Biochemist: The target is VacJ from Bacteroidota: MFDTVNRDVLILFPKQPLFDWVNYIFPDDKLKCPKPMAHDAGDVFLIPEFTHPDDAIEYLKENFIEFFEQELFDWTTDENLWPEKLTWELFETWFHYSIQSVVMDILDEEIEKKDF

The starting nanobody, numbered sequentially along its chain, is: QVQLQESGGGLVQAGGSLRLSCAASGRTSSIYGMGWFRQAPGKEREFVATIRLRDDSTYYTDSVKGRFTISRDNAKNTVYLQMNSLKPDDTAVYYCAAGLAKHVYAIKYGLADYWGQGTQVTVSS

Co-folded model of the target and the binder:
């Protein structure tokens, strides 16, 4: 009964090294990294639809910098506070990732983008 | 670009109240947090209060807790600072601030992305 969409989903969950960085730049009230199953613990991105799961992983490996930058931007827009070099190894150290290929929209309404 | 305009400042006797307003215009859908800072003559600008626009969670500096309340009106993109039990030490120019960072943590460190021009609050004894 539910319709699928022509997108895959990337979910990023933070790991402790991300929060070590947050706590370094904002030291007054140290934050603990949430467990992945906690509500609202991860960030969700609609990404292109892929036929084979290996293609979706390769897409992430080819495009991870943009996702990493979005995660850093969410804490501070001051790029001088960001890590100097964003590598795939660093990304895997700072995030767990999950890609899901079956995405259903249960509403009849079109999805709207709120960013302008 | 977001523009912030403060209003509501003025002269008030100690023990009195004032309500400051900050109206945001422009690309306001990109703002995740708003807050208030103040600066007295000869002193550094200090954090007063912040509100996270997603869930209305608030943070206050210790010296204003229980006396000041930050709140907002979503329909008008406006944030308020209700200041009660005012003291002469509250005398300052009050600045509105807004941030693009989703987690709203940078604002209390003065790393806001947009600032207003300020409104004077003077508390007489």
């Amino acid at each position: 009964m539910f319709d699928t969409v022509n997108r895959d989903v990337l979910i990023l969950f933070p790991k402790q090294p991300l929060f070590d960085w947050v706590n370094y730049i904002f030291p007054d009230d140290k934050l603990k990294c949430p467990k992945p199953m906690a509500h609202d613990a991860g960030d969700v991105f609609l990404i292109p639809e892929f036929t084979h799961p290996d293609d979706a992983i390769e897409y992430l490996k080819e495009n991870f910098i943009e996702f990493f930058e979005q995660e850093l931007f969410d804490w501070t827009t001051d790029e001088n506070l960001w890590p100097e070099k964003l590598t795939w190894e660093l990304f895997e150290t700072w995030f767990h990732y999950s890609i899901q290929s079956v995405v259903m929209d249960i509403l009849d309404e079109e999805i709207e983008k709120k960013d302008f | 670009q977001v523009q912030l305009q403060e209003s509501g400042g003025g002269l008030v006797q100690a023990g009195g109240s004032l309500r400051l307003s900050c109206a945001a215009s422009g690309r306001t859908s990109s703002i995740y947090g708003m807050g208030w800072f103040r600066q007295a003559p000869g002193k550094e600008r200090e954090f007063v209060a912040t509100i996270r626009l997603r869930d209305d969670s608030t943070y206050y500096t210790d010296s204003v807790k229980g006396r000041f309340t930050i709140s907002r009106d979503n329909a008008k993109n406006t944030v308020y600072l209700q200041m009660n039990s005012l003291k002469p030490d509250d005398t300052a120019v009050y600045y509105c601030a807004a941030g693009l960072a989703k987690h709203v943590y940078a604002i209390k460190y003065g790393l806001a992305d947009y600032w207003g021009q300020g409104t004077q609050v003077t508390v007489s004894s």

Structural biologist: Every structure and outcome here is a computed prediction, with no experiment to confirm it.

Biochemist: What does the first trial, K108R/D113Y in the binder, do?

Structural biologist: Predicted affinity decreases sharply. In the starting CDR3 loop, K108 forms a salt bridge with target D29, while D113 hydrogen-bonds to target T77 and rests against it. Arginine keeps the positive charge, but tyrosine replaces a small acid with a large ring. The variant cannot be placed reliably, so its contacts are unknown, and the starting design remains the current lead.

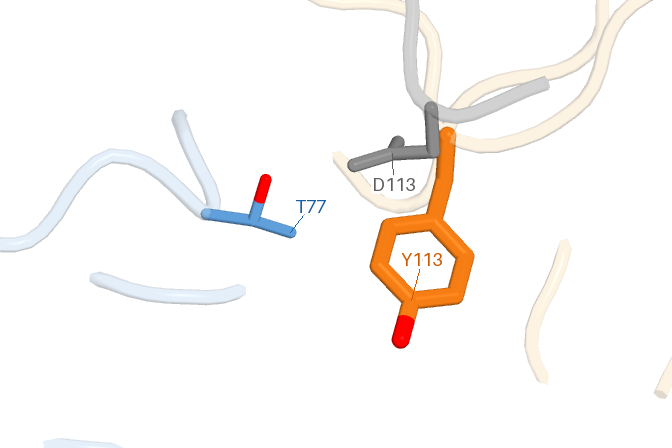
D113Y is shown beside target T77, with the old side chain gray, the new one orange and the target blue. Dashes in these pictures mark polar contacts in a single prediction; the text goes by what most predictions agree on, which may be fewer bonds.

Biochemist: What about A106L/D113N?

Structural biologist: There is a large decrease in predicted affinity, with no dependable binding arrangement. Binder A106 lies against target F26, where leucine may be too bulky. Asparagine at 113 keeps aspartate's approximate shape but loses its charge, which could weaken the hydrogen bond to target T77. Either mutation could be responsible.

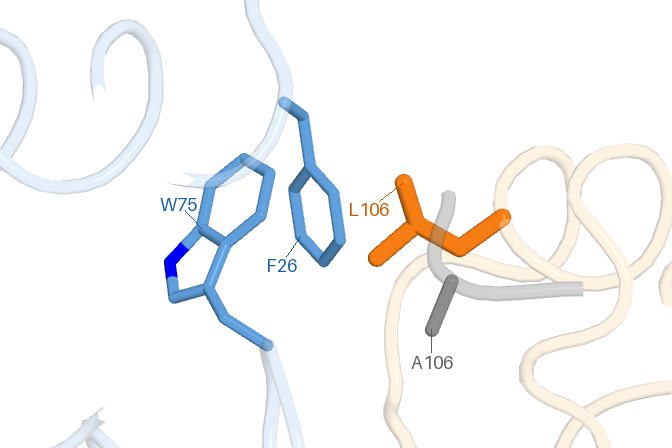
A106L is shown with target F26 and W75.

Biochemist: How does R54I/Y109N/L111M fare?

Structural biologist: Predicted affinity increases, and this becomes the current lead. In CDR2, R54I trades a salt bridge with target D40 for nonpolar contact with target F116. In CDR3, the smaller N109 gives up tyrosine's contacts with target P27 and D28 but still meets F26. The flexible M111 keeps leucine's contact with target F26 and also reaches L81.

Elsewhere, binder Y105 gains a hydrogen bond to target D29, while binder A101 and A106 loosen from target W75 and F26, respectively. The new hydrophobic contacts may outweigh the losses, but no single mutation can take the credit.

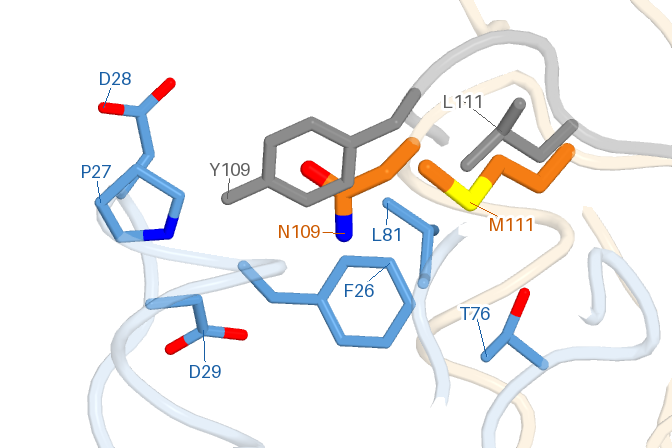
Y109N/L111M is shown with target F26, P27, D28, D29 and L81.

Biochemist: On that background, what happens with K102Q/D113E?

Structural biologist: Predicted affinity decreases steeply, and the arrangement of the complex becomes uncertain. Binder K102 forms a salt bridge with D43 on a target strand and a backbone-to-backbone hydrogen bond with target D74. Neutral glutamine could keep the backbone bond but cannot supply the salt bridge. Glutamate at 113 retains the charge, though its extra length may fit target T77 poorly.

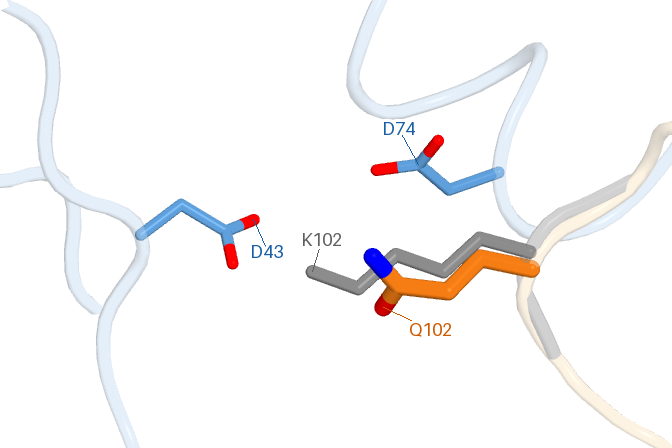
K102Q is shown with target D43 and D74.

Biochemist: And Y32K/Y105L?

Structural biologist: This pair increases predicted affinity and is carried forward. In CDR1, Y32 lies against target F116, which lysine only grazes. In CDR3, L105 keeps tyrosine's packing with target F26, D29 and L31, but loses its contact with W75 and its hydrogen bond to D29.

Binder N109 now hydrogen-bonds to target D29, binder K108 settles against that same residue, and binder K102 adds a salt bridge with target D74. The smaller leucine may let its neighbors fit more closely, although this trial does not separate the two mutations.

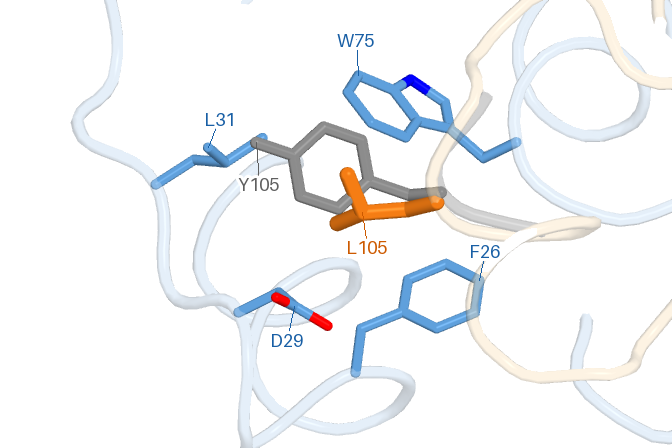
Y105L is shown with target F26, D29, L31 and W75.

Biochemist: What comes of T28L/D113L?

Structural biologist: Predicted affinity decreases greatly, and no trustworthy placement emerges. Binder T28 only brushes target F116, whereas binder D113 hydrogen-bonds to target T77. A leucine side chain cannot make that bond, which makes D113L the likelier cause.

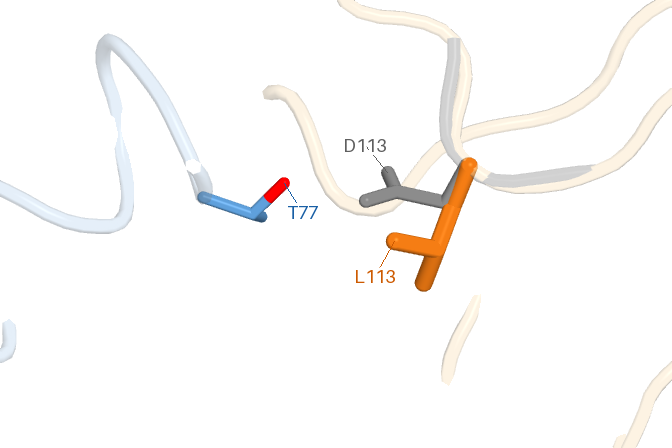
D113L is shown near target T77, with the variant overlaid on the earlier design's pose.

Biochemist: How about L100W/L105M?

Structural biologist: The result is a large decrease in predicted affinity. Binder L100 sits against F73 on a target helix, and binder L105 against the target loop bearing F26, D29 and L31. Both replacements are hydrophobic, but tryptophan is much larger and methionine lacks leucine's branching. Poor shape matching is plausible, though the modelled complex is too uncertain to show it.

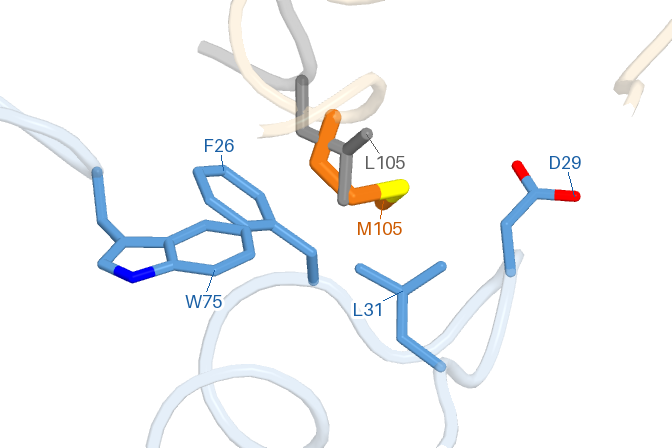
L105M is shown with target F26, D29, L31 and W75.

Biochemist: What does S29N/L53Y do?

Structural biologist: It decreases predicted affinity markedly and leaves the binder's position unresolved. Binder S29 makes only glancing contact with target D115 and F116, as binder L53 does with F116. Both replacements add bulk near the end of the target chain, but such light contacts do not explain so large an effect.

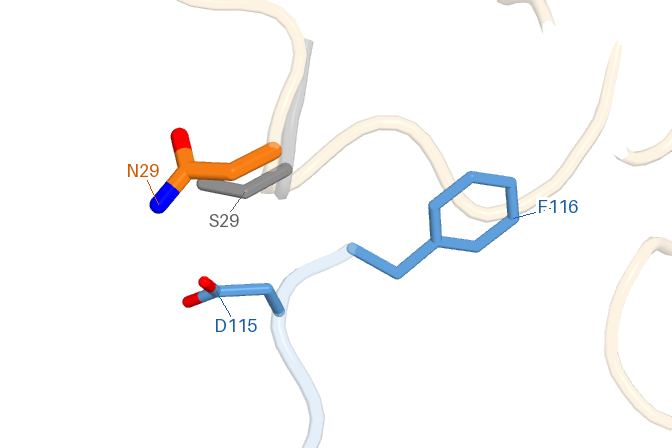
S29N is shown near target D115 and F116, overlaid on the earlier design's pose.

Biochemist: And the trial with T28I/L53N/A101I?

Structural biologist: Predicted affinity again decreases sharply, with no reliable complex to inspect. Binder T28 and L53 just skim target F116. Binder A101 lightly touches the target stretch from F73 to T77, right beside the binder residues that bond to the backbone of target D74. A branched isoleucine might push those backbones apart, though the other mutations may contribute.

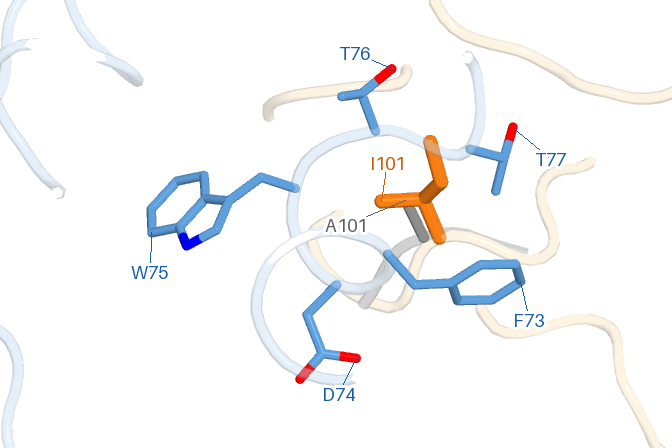
A101I is shown along target F73 to T77, overlaid on the earlier design's pose.

Biochemist: What is the effect of L105G/D113W?

Structural biologist: Predicted affinity decreases by a wide margin. Glycine removes the side chain that meets target F26, D29 and L31, and may loosen CDR3. Tryptophan puts a bulky ring where aspartate bonds to target T77. Both patches may suffer, but the variant's contacts cannot be assigned.

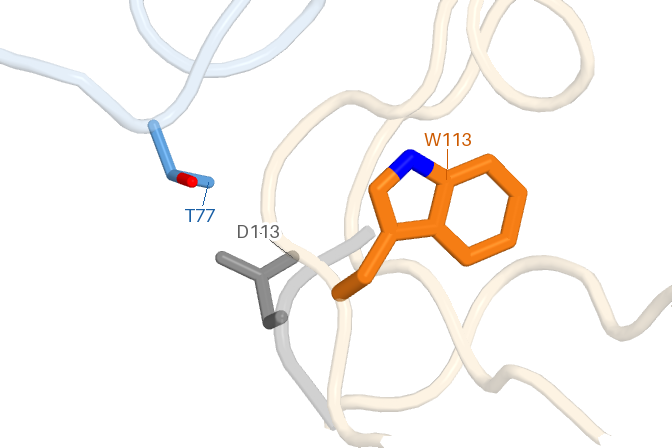
D113W is shown near target T77, overlaid on the earlier design's pose.

Biochemist: Where does A106I/K108E/N109L land?

Structural biologist: It brings a steep decrease in predicted affinity and no convincing placement. In the current lead, target D29 takes a salt bridge from binder K108 and a hydrogen bond from binder N109. Glutamate would be expected to repel that acid, and leucine cannot supply the side-chain hydrogen bond. Isoleucine also adds bulk where binder A106 grazes target F26 and W75.

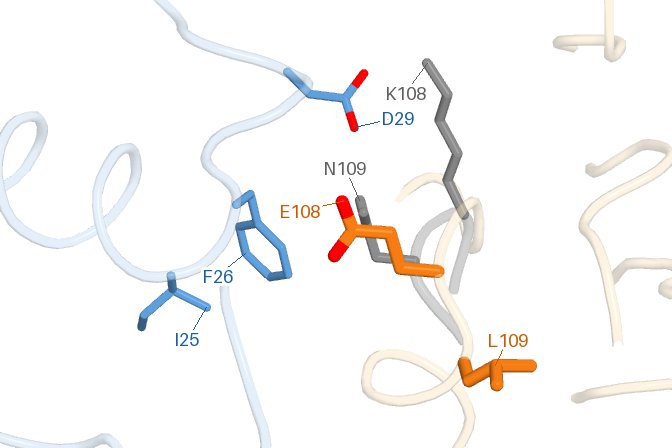
K108E/N109L is shown with target I25, F26 and D29, overlaid on the earlier design's pose.

Biochemist: What about K102R/L105Y?

Structural biologist: Predicted affinity decreases greatly. Binder R102 keeps lysine's salt bridges with target D43 and D74, along with the backbone bond. Binder Y105 keeps leucine's contacts and regains target W75, and binder A101 now presses against target D74 and W75.

However, target D29 loses its packing with binder K108 and its hydrogen bond from binder N109, both of which accompany Y32K/Y105L. This suggests that the fit around D29 matters more than extra contact with W75, though arginine may have its own cost.

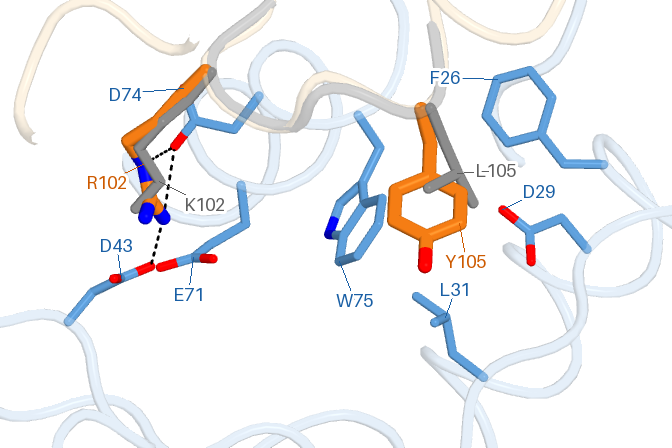
K102R/L105Y is shown with target F26, D29, L31, D43, D74 and W75.

Biochemist: How does L105R/K108I turn out?

Structural biologist: The decrease in predicted affinity is large, and the binder shifts on the target. Binder R105 still meets target F26 and L31 and now hydrogen-bonds to the backbone of D28 and D29. Binder I108 makes no lasting contact, so its salt bridge with target D29 is gone, as is the hydrogen bond from binder N109. The new bonds apparently do not compensate.

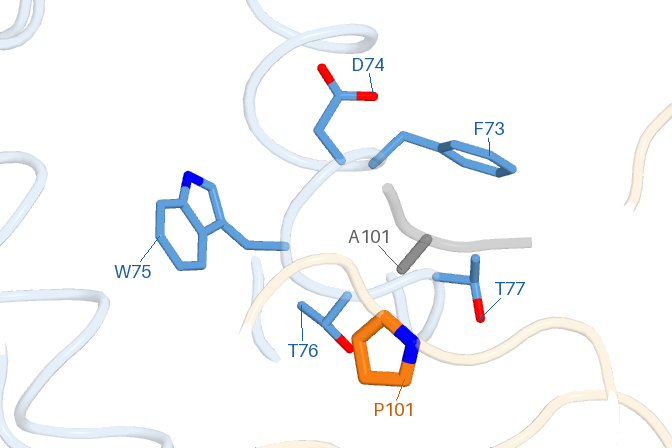
L105R/K108I is shown with target F26, D28, D29, L31 and W75.

Biochemist: And S29H/L105Y?

Structural biologist: Predicted affinity decreases substantially. Binder H29 meets target D115 more fully than serine does, and binder Y105 and A101 both gain packing with target W75. Yet target D29 again loses its packing with binder K108 and its hydrogen bond from binder N109. The same losses with a different partner mutation point toward L105Y, without isolating it.

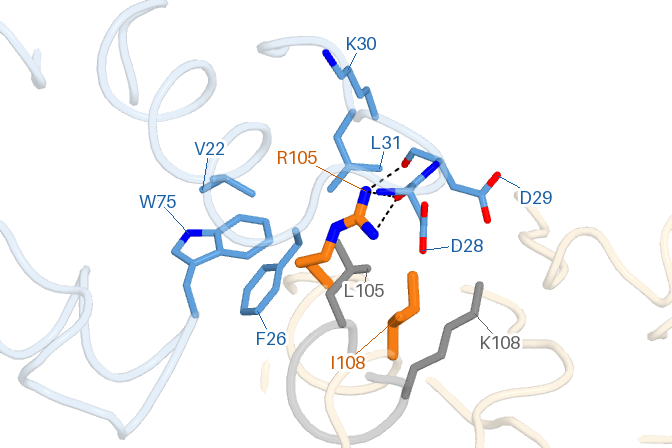
S29H/L105Y is not the pair drawn here; the close-up shows L105R/K108I with target F26, D28, D29 and L31.



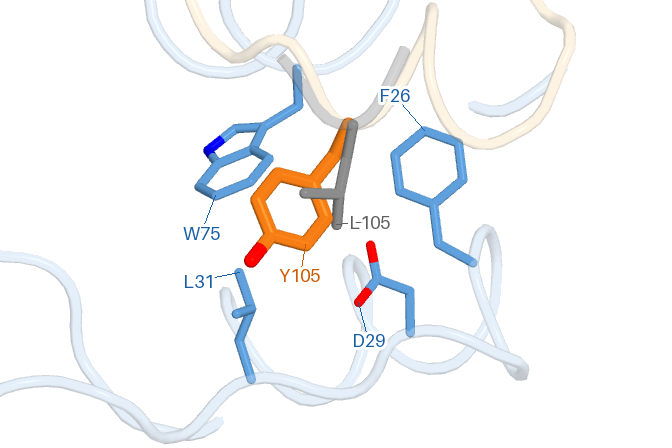
L105Y is shown with target F26, D29, L31 and W75.

Biochemist: What happens with G33S/L100E?

Structural biologist: Predicted affinity increases, so both mutations join the current lead. Position 33 in CDR1 has no stable target contact as either glycine or serine. Binder E100 lies against target F73 as leucine does, presumably through the nonpolar part of its side chain. These contacts do not explain the gain.

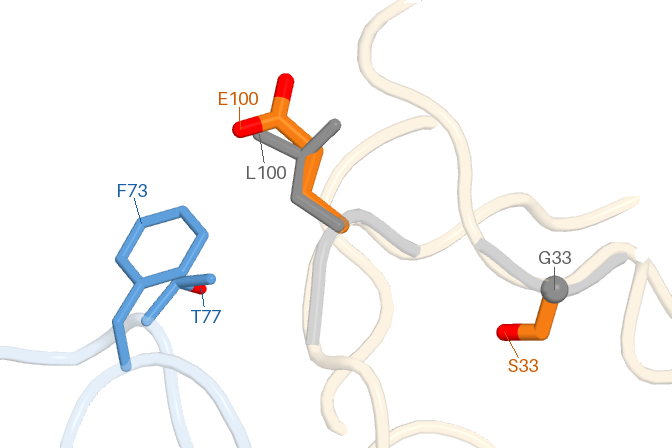
G33S/L100E is shown with target F73 and T77.

Biochemist: What does L53F/E100L give?

Structural biologist: Predicted affinity is essentially unchanged, and the current lead stays. Binder F53 rests against target F116, which leucine only brushes, and the restored L100 keeps the contact with target F73. Perhaps position 100 accepts either residue and G33S supplies the earlier gain, or perhaps F53 offsets the loss of glutamate.

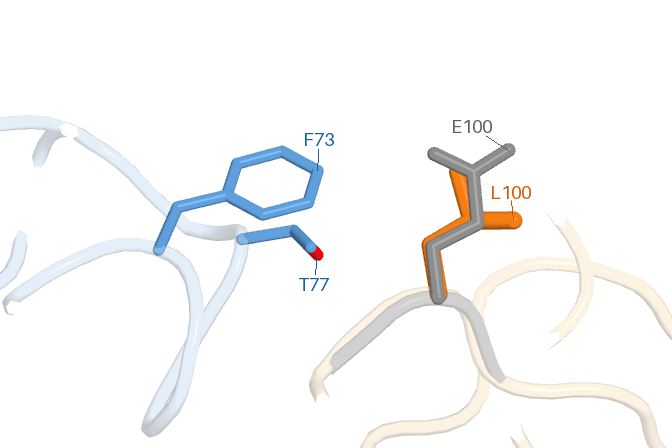
E100L is shown with target F73 and T77.

Biochemist: And I54Y/H103F?

Structural biologist: Predicted affinity decreases sharply, with no well-defined complex. Binder I54 sits against target F116, where tyrosine may be too large. Binder H103 shares a backbone hydrogen bond with target D74 and lies against D74 and W75. Phenylalanine keeps a ring but lacks histidine's polar nitrogens, which may suit that acidic neighbor less well.

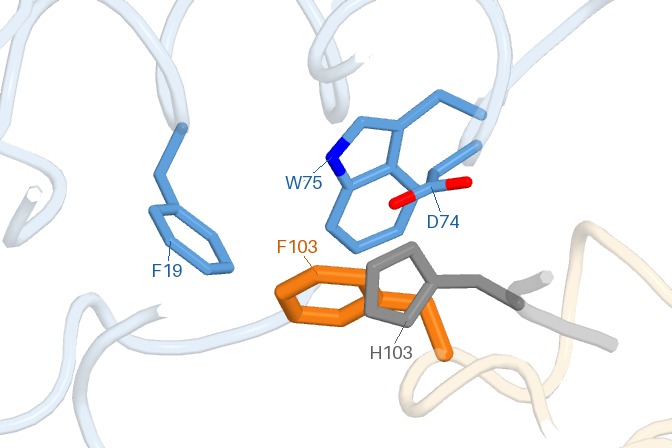
H103F is shown with target F19, D74 and W75.

Biochemist: Which design is best overall?

Structural biologist: The one carrying Y32K/G33S/R54I/L100E/Y105L/Y109N/L111M, with a large increase in predicted affinity over the start: QVQLQESGGGLVQAGGSLRLSCAASGRTSSIKSMGWFRQAPGKEREFVATIRLIDDSTYYTDSVKGRFTISRDNAKNTVYLQMNSLKPDDTAVYYCAAGEAKHVLAIKNGMADYWGQGTQVTVSS

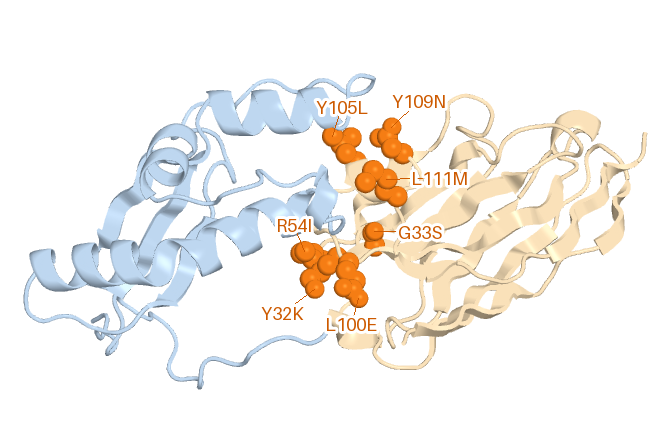
The whole final complex is shown with the target pale blue, the binder pale orange and the side chains that differ from the start as orange spheres.

Biochemist: What does this target want from a binder?

Structural biologist: The predictions favor an interface carried by CDR3. Binder K102 supplies a positive charge for target D43 and, with binder H103, bonds to the backbone of target D74. Target D29 is served by a positive side chain at binder 108 and a small hydrogen-bonding one at 109. Medium-sized hydrophobic residues, binder L105 and M111, cover target F26 and reach L31 and L81, respectively. The short acidic binder D113 meets target T77, and either glutamate or leucine at binder 100 meets target F73. Outside CDR3, binder I54 and framework K76 rest against target F116, with K76 also bonding to the backbone of target D115.

The predictions disfavor replacing binder D113, swapping out K102, H103 or K108, returning to tyrosine at 105, or enlarging A101 or A106. Each of these changes comes with other mutations, so the individual preferences are inferred. Above all, they disfavor gaining contacts elsewhere at the expense of those that binder K108 and N109 make with target D29.